Side-chain replacements in a minibinder against a Pseudoteredinibacter TPR protein

The target, a tetratricopeptide repeat (TPR) protein from Pseudoteredinibacter or possibly one domain of it, has this sequence: MSLDSNIAHQIEELCDRGYQLYDEQSYEAALRVFYQAWLKLPKPQAQYQQAAWVLTAIGDSYYKLSNYSQSIEALNSALHCPGGQLAFIHTRLAQAYYESGDKNSSAEHFQKAEEMDPKQTQKLAPKYRLFIKNNRLKR

The starting binder, 72 residues long, has this sequence: MIEEKLKKAKTKEERRKALEEIYDEILEEAEGWSEEEFSDKLVDIFIKYKLLSSGEGLEFFEELMEKFKKRR

A model of the two together, with the target as the first chain:
Amino acid sequence: MSLDSNIAHQIEELCDRGYQLYDEQSYEAALRVFYQAWLKLPKPQAQYQQAAWVLTAIGDSYYKLSNYSQSIEALNSALHCPGGQLAFIHTRLAQAYYESGDKNSSAEHFQKAEEMDPKQTQKLAPKYRLFIKNNRLKR
Amino acid sequence: MIEEKLKKAKTKEERRKALEEIYDEILEEAEGWSEEEFSDKLVDIFIKYKLLSSGEGLEFFEELMEKFKKRR
């Protein structure tokens, strides 16, 4: 689905500002800006590819704040938007499930990420790479 | 208080009911605020209460923003 170009540009500007804050590790401030971007989307929001980008940003920000339940919900919602079936979203979900203690969901999403793009798991922190290897050995 | 009611709610319907019960109190605190100020407050609540799911949190966020806009 396409957006009105003025709204699309407003979302892009807000997302740029949010990512600047995110890069400065100001995750709460970034999250506030990403929610402002969400408010720009006409309902139903899930029909737009921009929704996937905003939801991913929200989910990543919650992940950094250790809000794993809200991170997981936002990232799952992003998967169901147009253009949202992306390997890196599965990687982020797997990391969030790992940190929340749901190791089975973590392993499933890591497997999906590797199936889509083998490079997704090559540069992860050692704890995730060891977890992935151990789950392959069990199977 | 909001935390206590949300912890007791086991289903999406129960959580929505709990949020609706405290809705008017939140709006009264926000009288005179800009939309940005109100949105920032809701996000702070969502950060504080890790028990809210994104799907339910987004529904509540959107409902409160709409009611806030109507009260202008």

The site is largely helical. It combines hydrophobic target side chains, including Leu31, Tyr35, Trp38 and Leu39, with polar ones such as Arg32, Gln36, Gln45 and Glu73. The binder meets it with helices 3 and 4 and the loop between them. All structures and changes in binding described here are computed predictions, not laboratory measurements. Each mutant is built on and compared with the reference, the best design up to that point. Residues belong to the binder unless assigned to the target.

Glu62Thr, in helix 4, makes the binder far more likely to bind, by the model. Threonine keeps the glutamate's hydrogen bonds to target Trp38 and Gln45. In helix 3, Ser39 loses its bond to target Gln36, but Phe46 gains packing on target Tyr35 and a backbone hydrogen bond to target Gln70, and Ile47 reaches target Tyr62. A shorter, uncharged side chain may let the binder seat better while serving the same polar partners. This mutant becomes the reference.

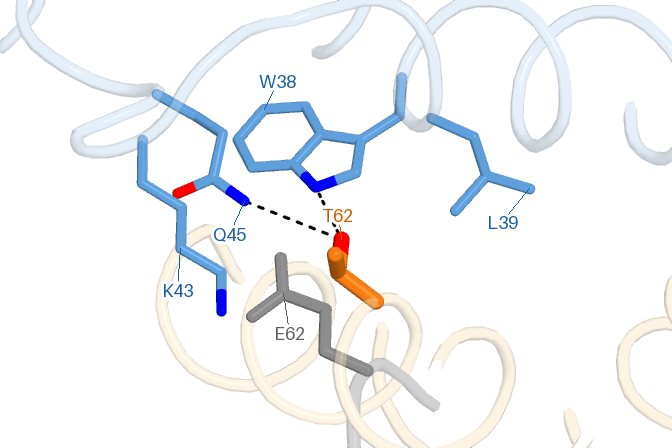
Glu62Thr beside target Trp38, Leu39, Lys43 and Gln45, with the old side chain gray, the new one orange and target residues blue. These views use one predicted model apiece and draw its polar contacts as dashes; the text counts only contacts that most of the models share.

Glu36Phe and Val43Asp in helix 3, with Leu58Val in helix 4, are expected to hurt greatly. The mutant cannot be placed reliably on the target. In the reference, Glu36 rests on target Gln36, Val43 on target Leu31, Arg32 and Tyr35, and Leu58 on target Tyr35, Trp38, Leu55 and Ile58. Putting a charge into one greasy contact and shortening another are both plausible causes, but the replacements cannot be judged separately.

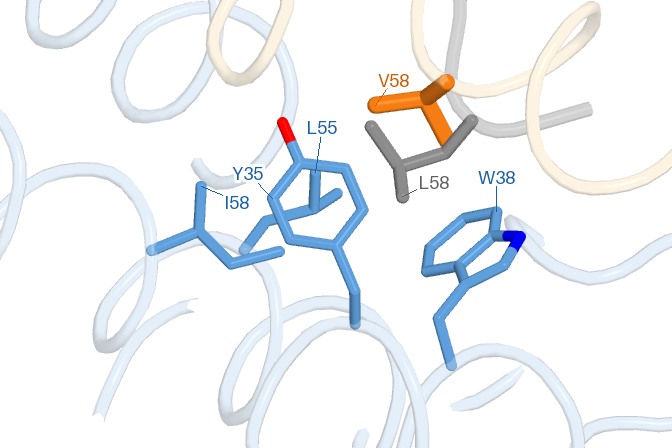
Leu58Val, laid onto the reference pose, with target Tyr35, Trp38, Leu55 and Ile58.

With Ser53Gly in the loop, predicted binding becomes much less likely. Serine packs against target Tyr62 and Gln70 and hydrogen-bonds to target Gln70, Glu73 and Ala74. Glycine only grazes the site, and neighboring Leu52 loses its backbone bond to target Tyr35. In this reference, the loop seems to depend on the serine to hold it down.

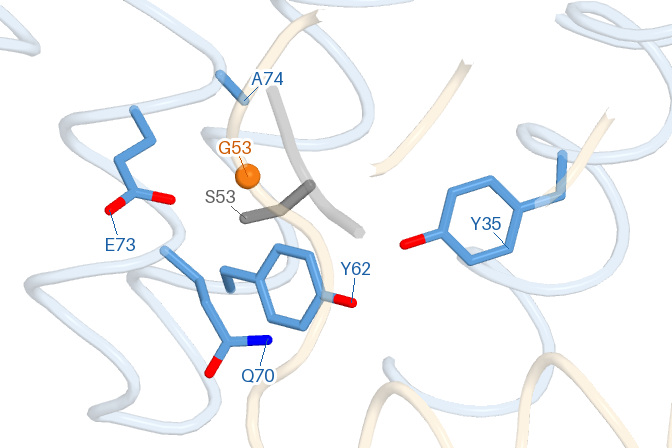
Ser53Gly with target Tyr35, Tyr62, Gln70, Glu73 and Ala74.

Leu64Val, in helix 4, is also expected to hurt badly. Neither residue makes lasting contact with the target, yet the interface shifts: Val43, Phe46 and Ile47 lose contacts with target Leu31, Gln70 and Tyr62, respectively, while Ser39, Lys50 and Ser54 gain others. Valine is smaller and less suited to a helix, so it may disturb the binder's own packing.

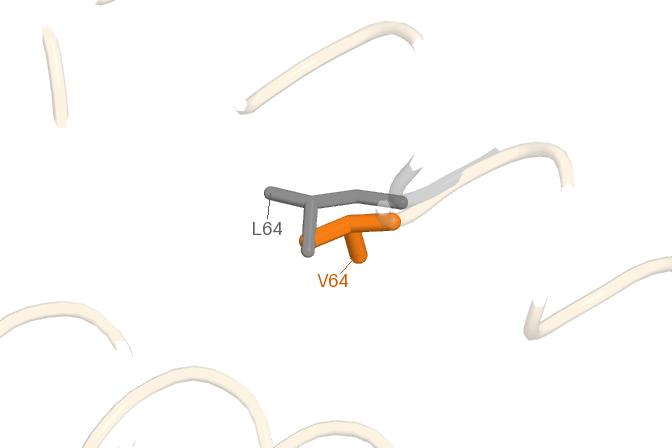
Leu64Val, with no target residue near enough to draw.

Glu3Arg, in helix 1, leaves the predicted chance of binding about the same. Neither side chain engages the target, which probably explains why reversing the charge matters so little. The reference keeps Glu3.

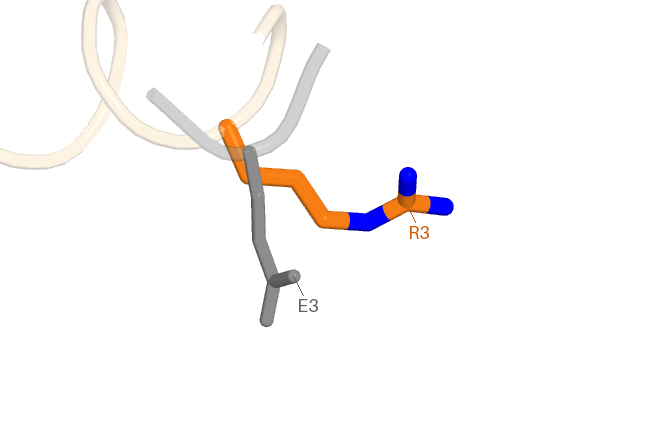
Glu3Arg, with no target residue within drawing range.

Phe61Ile, in helix 4, yields a mutant far less likely to bind, by the model. Phenylalanine lies against target Tyr35 and Leu39, whereas with isoleucine no dependable binding arrangement emerges. Both are hydrophobic, so the ring's size and flat shape appear to be what this surface needs.

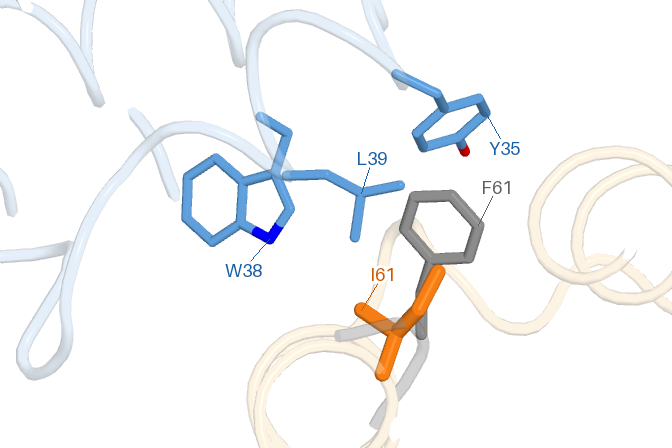
Phe61Ile with target Tyr35, Trp38 and Leu39.

Asp40Asn, in helix 3, is expected neither to help nor to hurt. The amide still lies against target Arg32 but gives up the hydrogen bond to target Gln36, while Thr62 gains packing on target Leu39 and Gln45. A negative charge seems unnecessary here, though the replacement is not adopted.

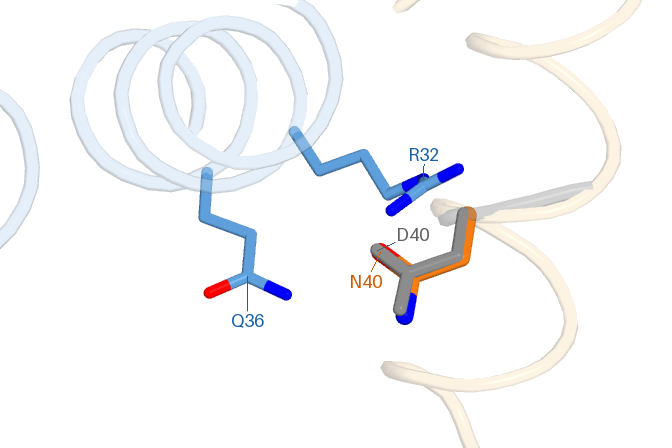
Asp40Asn with target Arg32 and Gln36.

Phe46Leu in helix 3, Ser54Val in the loop and Glu66Asp in helix 4 together make binding much less likely, by the model. Leu46 stays on target Tyr35 but loses the backbone bond to target Gln70, and the shorter Asp66 loses the salt bridge to target Lys43. Valine packs on target Gln70, Glu73 and Ala74, where Ser54 made little contact, but Lys50 and Leu51 lose their contacts with target Gln70. The added bulk may displace the loop, although no single replacement can be blamed.

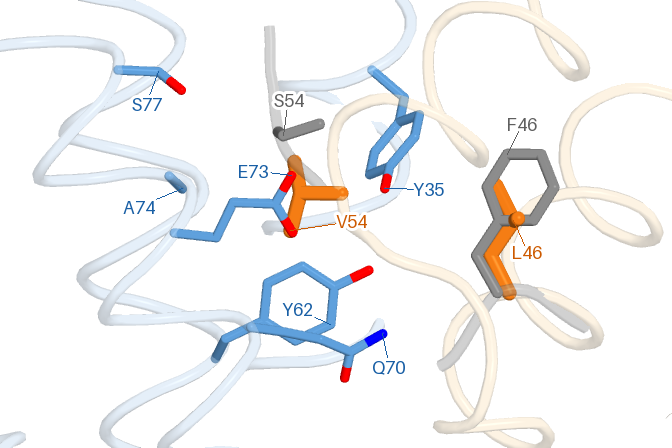
Ser54Val and Phe46Leu with target Tyr35, Tyr62, Gln70, Glu73, Ala74 and Ser77.

Asp44Glu, in helix 3, has no appreciable effect on predicted binding. The longer side chain drops the salt bridge to target Arg32, while Thr62 gains packing on target Leu39 and Gln45. Either the bridge contributes little or the new packing offsets it. Asp44 stays.

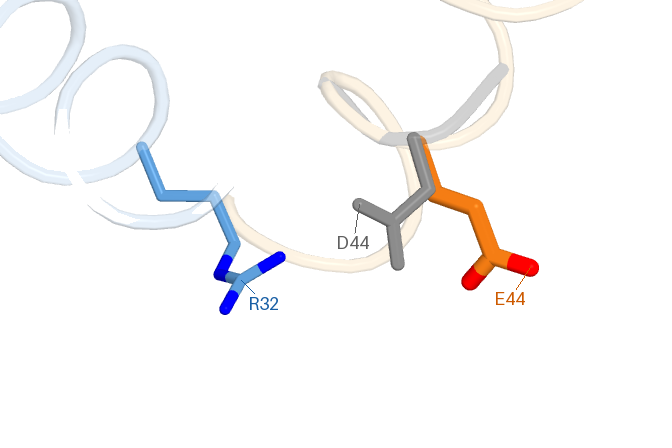
Asp44Glu with target Arg32.

Ser39His in helix 3, combined with Leu52Pro and Ser54Gly in the loop, is expected to help. Histidine packs on target Arg32 and Gln36, where serine scarcely reached the surface. Pro52 gives up the backbone bond to target Tyr35, and Gly54, like the serine before it, touches only lightly. Ser53 trades its backbone bond to target Ala74 for one to target Glu73, Phe46 leaves target Tyr35, and Thr62 packs on target Leu39 and Gln45. Proline restricts the backbone and glycine permits unusual turns, so a reshaped loop may contribute alongside the histidine, but their shares are unknown. All three pass into the new reference.

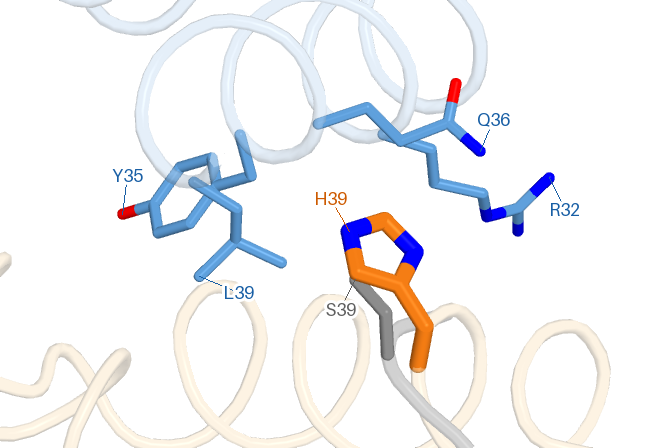
Ser39His with target Arg32, Tyr35, Gln36 and Leu39.

Lys12His in helix 2, Phe46Ala in helix 3 and Lys50Phe in the loop give a mutant that the model finds far less likely to bind. The salt bridge from position 12 to target Glu73 disappears, although Arg15 forms one instead. Ala46 keeps the backbone bond to target Gln70, and Phe50 adds packing on target Asn67. Leu58, however, pulls away from target Leu55 and Ile58. Removing the ring at position 46 may loosen the support for helix 4, but this mutant does not isolate that effect.

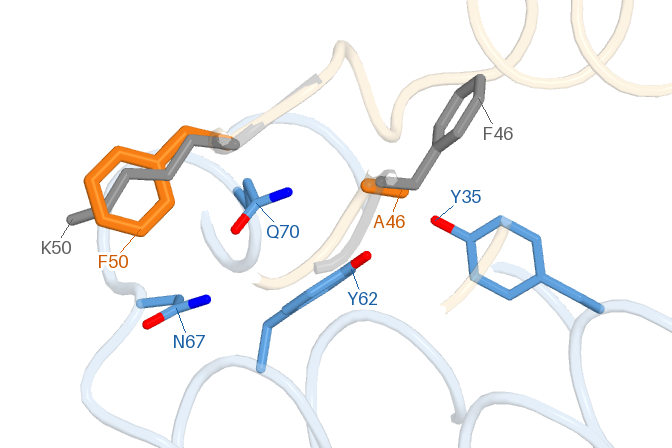
Lys50Phe and Phe46Ala with target Tyr35, Tyr62, Asn67 and Gln70.

Lys7Leu in helix 1, Ser53Ala in the loop and Glu59Gln in helix 4 leave the design about as likely to bind, by the model. Position 7 is off the interface and position 59 only skims it. Alanine loses the serine's side-chain hydrogen bonds but keeps its packing and the backbone bond to target Glu73, suggesting that the hydroxyl is dispensable in this loop. None of the three is kept.

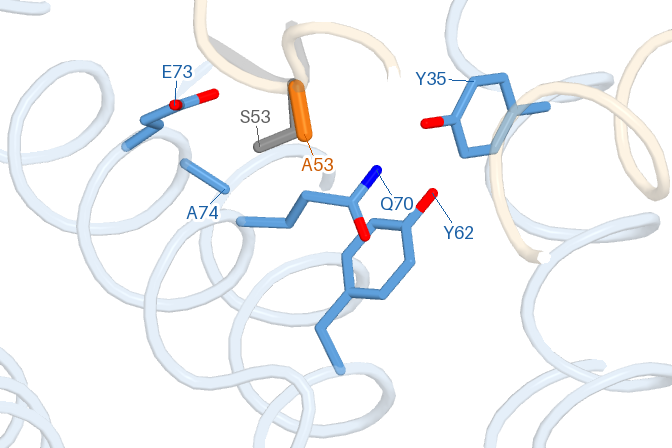
Ser53Ala with target Tyr35, Tyr62, Gln70, Glu73 and Ala74.

Ser53Gly, now made in the loop containing Pro52 and Gly54, barely changes predicted binding. Glycine loses the packing and side-chain bonds but retains the backbone bond to target Glu73. The same replacement was very costly in the earlier loop, so the reshaped backbone may now hold its place without the side chain. The reference retains serine.

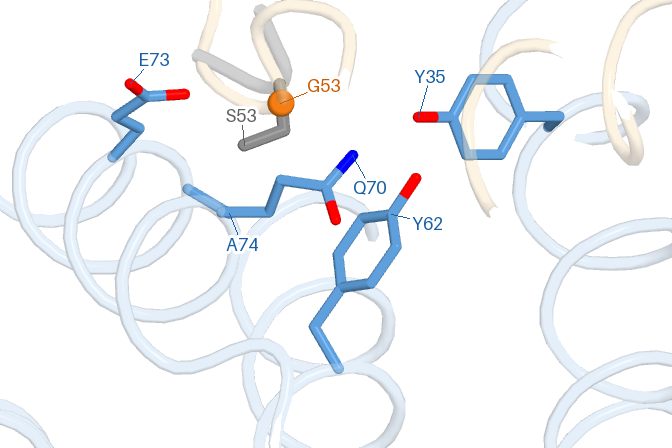
Ser53Gly in the revised loop, with target Tyr35, Tyr62, Gln70, Glu73 and Ala74.

Asp40Asn, repeated on this reference, is again neutral in the model. Asparagine stays against target Arg32, while His39 moves from packing on that residue to bonding with its backbone and resting on target Tyr35. The charge still appears optional, and Asp40 remains.

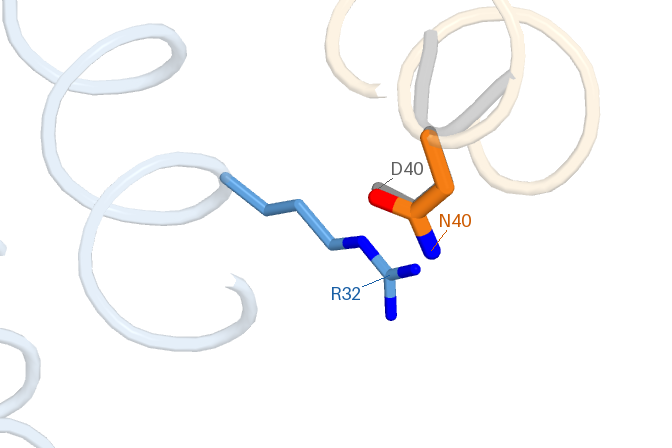
Asp40Asn beside target Arg32.

Leu51Val, in the loop, is expected to hurt severely. Both residues make the same backbone hydrogen bond to target Gln70, so the contacts do not explain the loss. Branching close to the backbone might strain the loop or fit poorly within the binder.

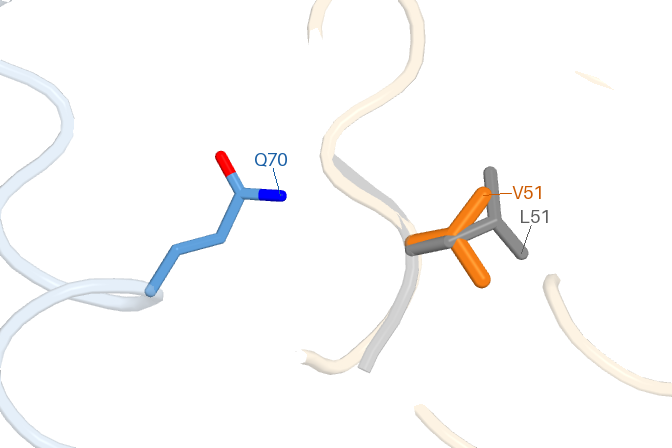
Leu51Val beside target Gln70.

Asp40Asn and Phe46Ala in helix 3, together with Leu58Thr in helix 4, sharply lower the modelled likelihood of binding. Asn40 and Ala46 preserve their predecessors' contacts, but the smaller, polar Thr58 holds only target Trp38, losing target Tyr35, Leu55 and Ile58. Ile47 also leaves target Tyr62. Since Asp40Asn is tolerated alone, lost hydrophobic bulk at position 46, position 58 or both is the likelier cause.

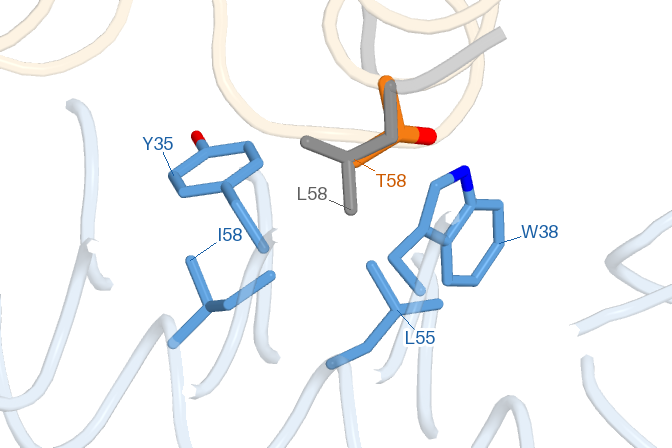
Leu58Thr with target Tyr35, Trp38, Leu55 and Ile58.

Glu3Arg, tried on the current reference, once more makes no real difference to predicted binding. The position remains clear of the target, and the replacement is not retained.

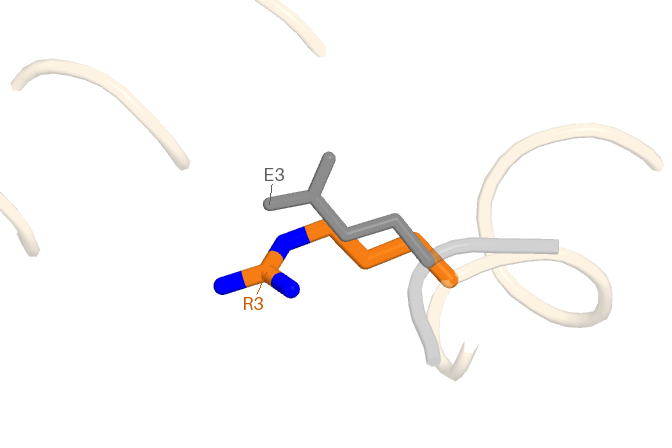
Glu3Arg, with no target residue close enough to show.

Gly55Val, at the start of helix 4, is expected to leave binding essentially unchanged. Valine preserves the backbone bond to target Ser77 and adds packing on target Ala46 and Ser77. There seems to be room for a side chain, but the extra contact brings no predicted advantage, and Gly55 stays.

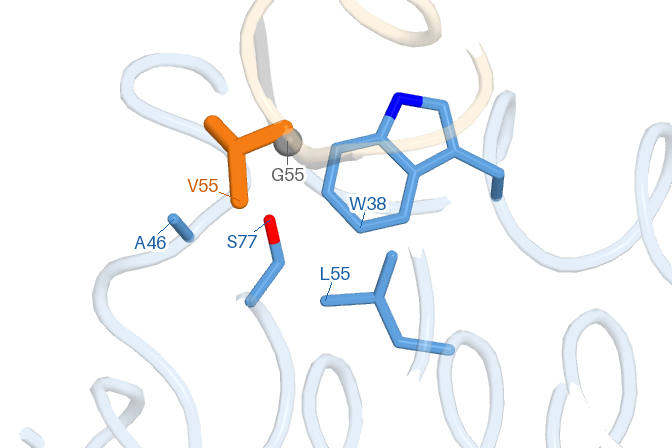
Gly55Val with target Trp38, Ala46, Leu55 and Ser77.

The best design overall carries Ser39His, Leu52Pro, Ser54Gly and Glu62Thr. Its interface is confidently predicted, and by the model it is far more likely to bind than the starting design. Its sequence is: MIEEKLKKAKTKEERRKALEEIYDEILEEAEGWSEEEFHDKLVDIFIKYKLPSGGEGLEFFTELMEKFKKRR

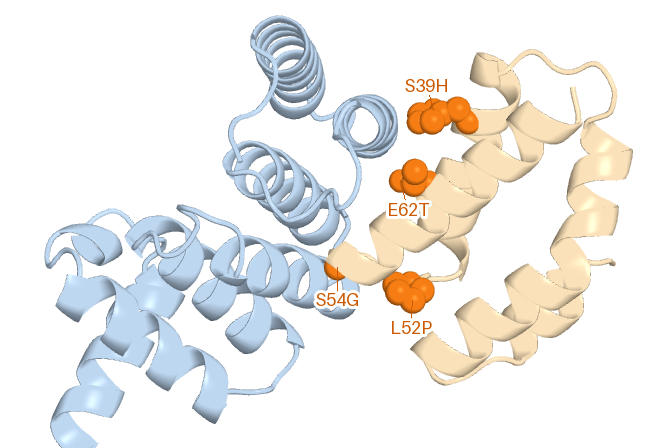
The final complex, with the target pale blue, the binder pale orange and side chains that differ from the start as orange spheres.

For this target, the predictions favor hydrophobic cover of the surface around target Leu31, Tyr35, Trp38 and Leu39, supplied by Val43, Ile47, Leu58, Phe61 and Met65. The ring of Phe61 has direct support, whereas the case for Val43, Leu58 and Phe46 rests on combined replacements, and Ile47 and Met65 are untested. At position 62, a small, neutral hydrogen-bonding residue facing target Trp38 and Gln45 is preferred to glutamate. His39 and a Pro52-Ser53-Gly54 loop along target Gln70 and Glu73 are favored as a set, and within that loop the serine side chain becomes optional. The acids at positions 40 and 44, near target Arg32, tolerate conservative replacement, while the value of the salt bridges from Lys12 and Glu66 is unresolved. The predictions argue against smaller or more polar residues in the hydrophobic patch, and against valine in place of Leu51 or Leu64, even though neither side chain packs on the target.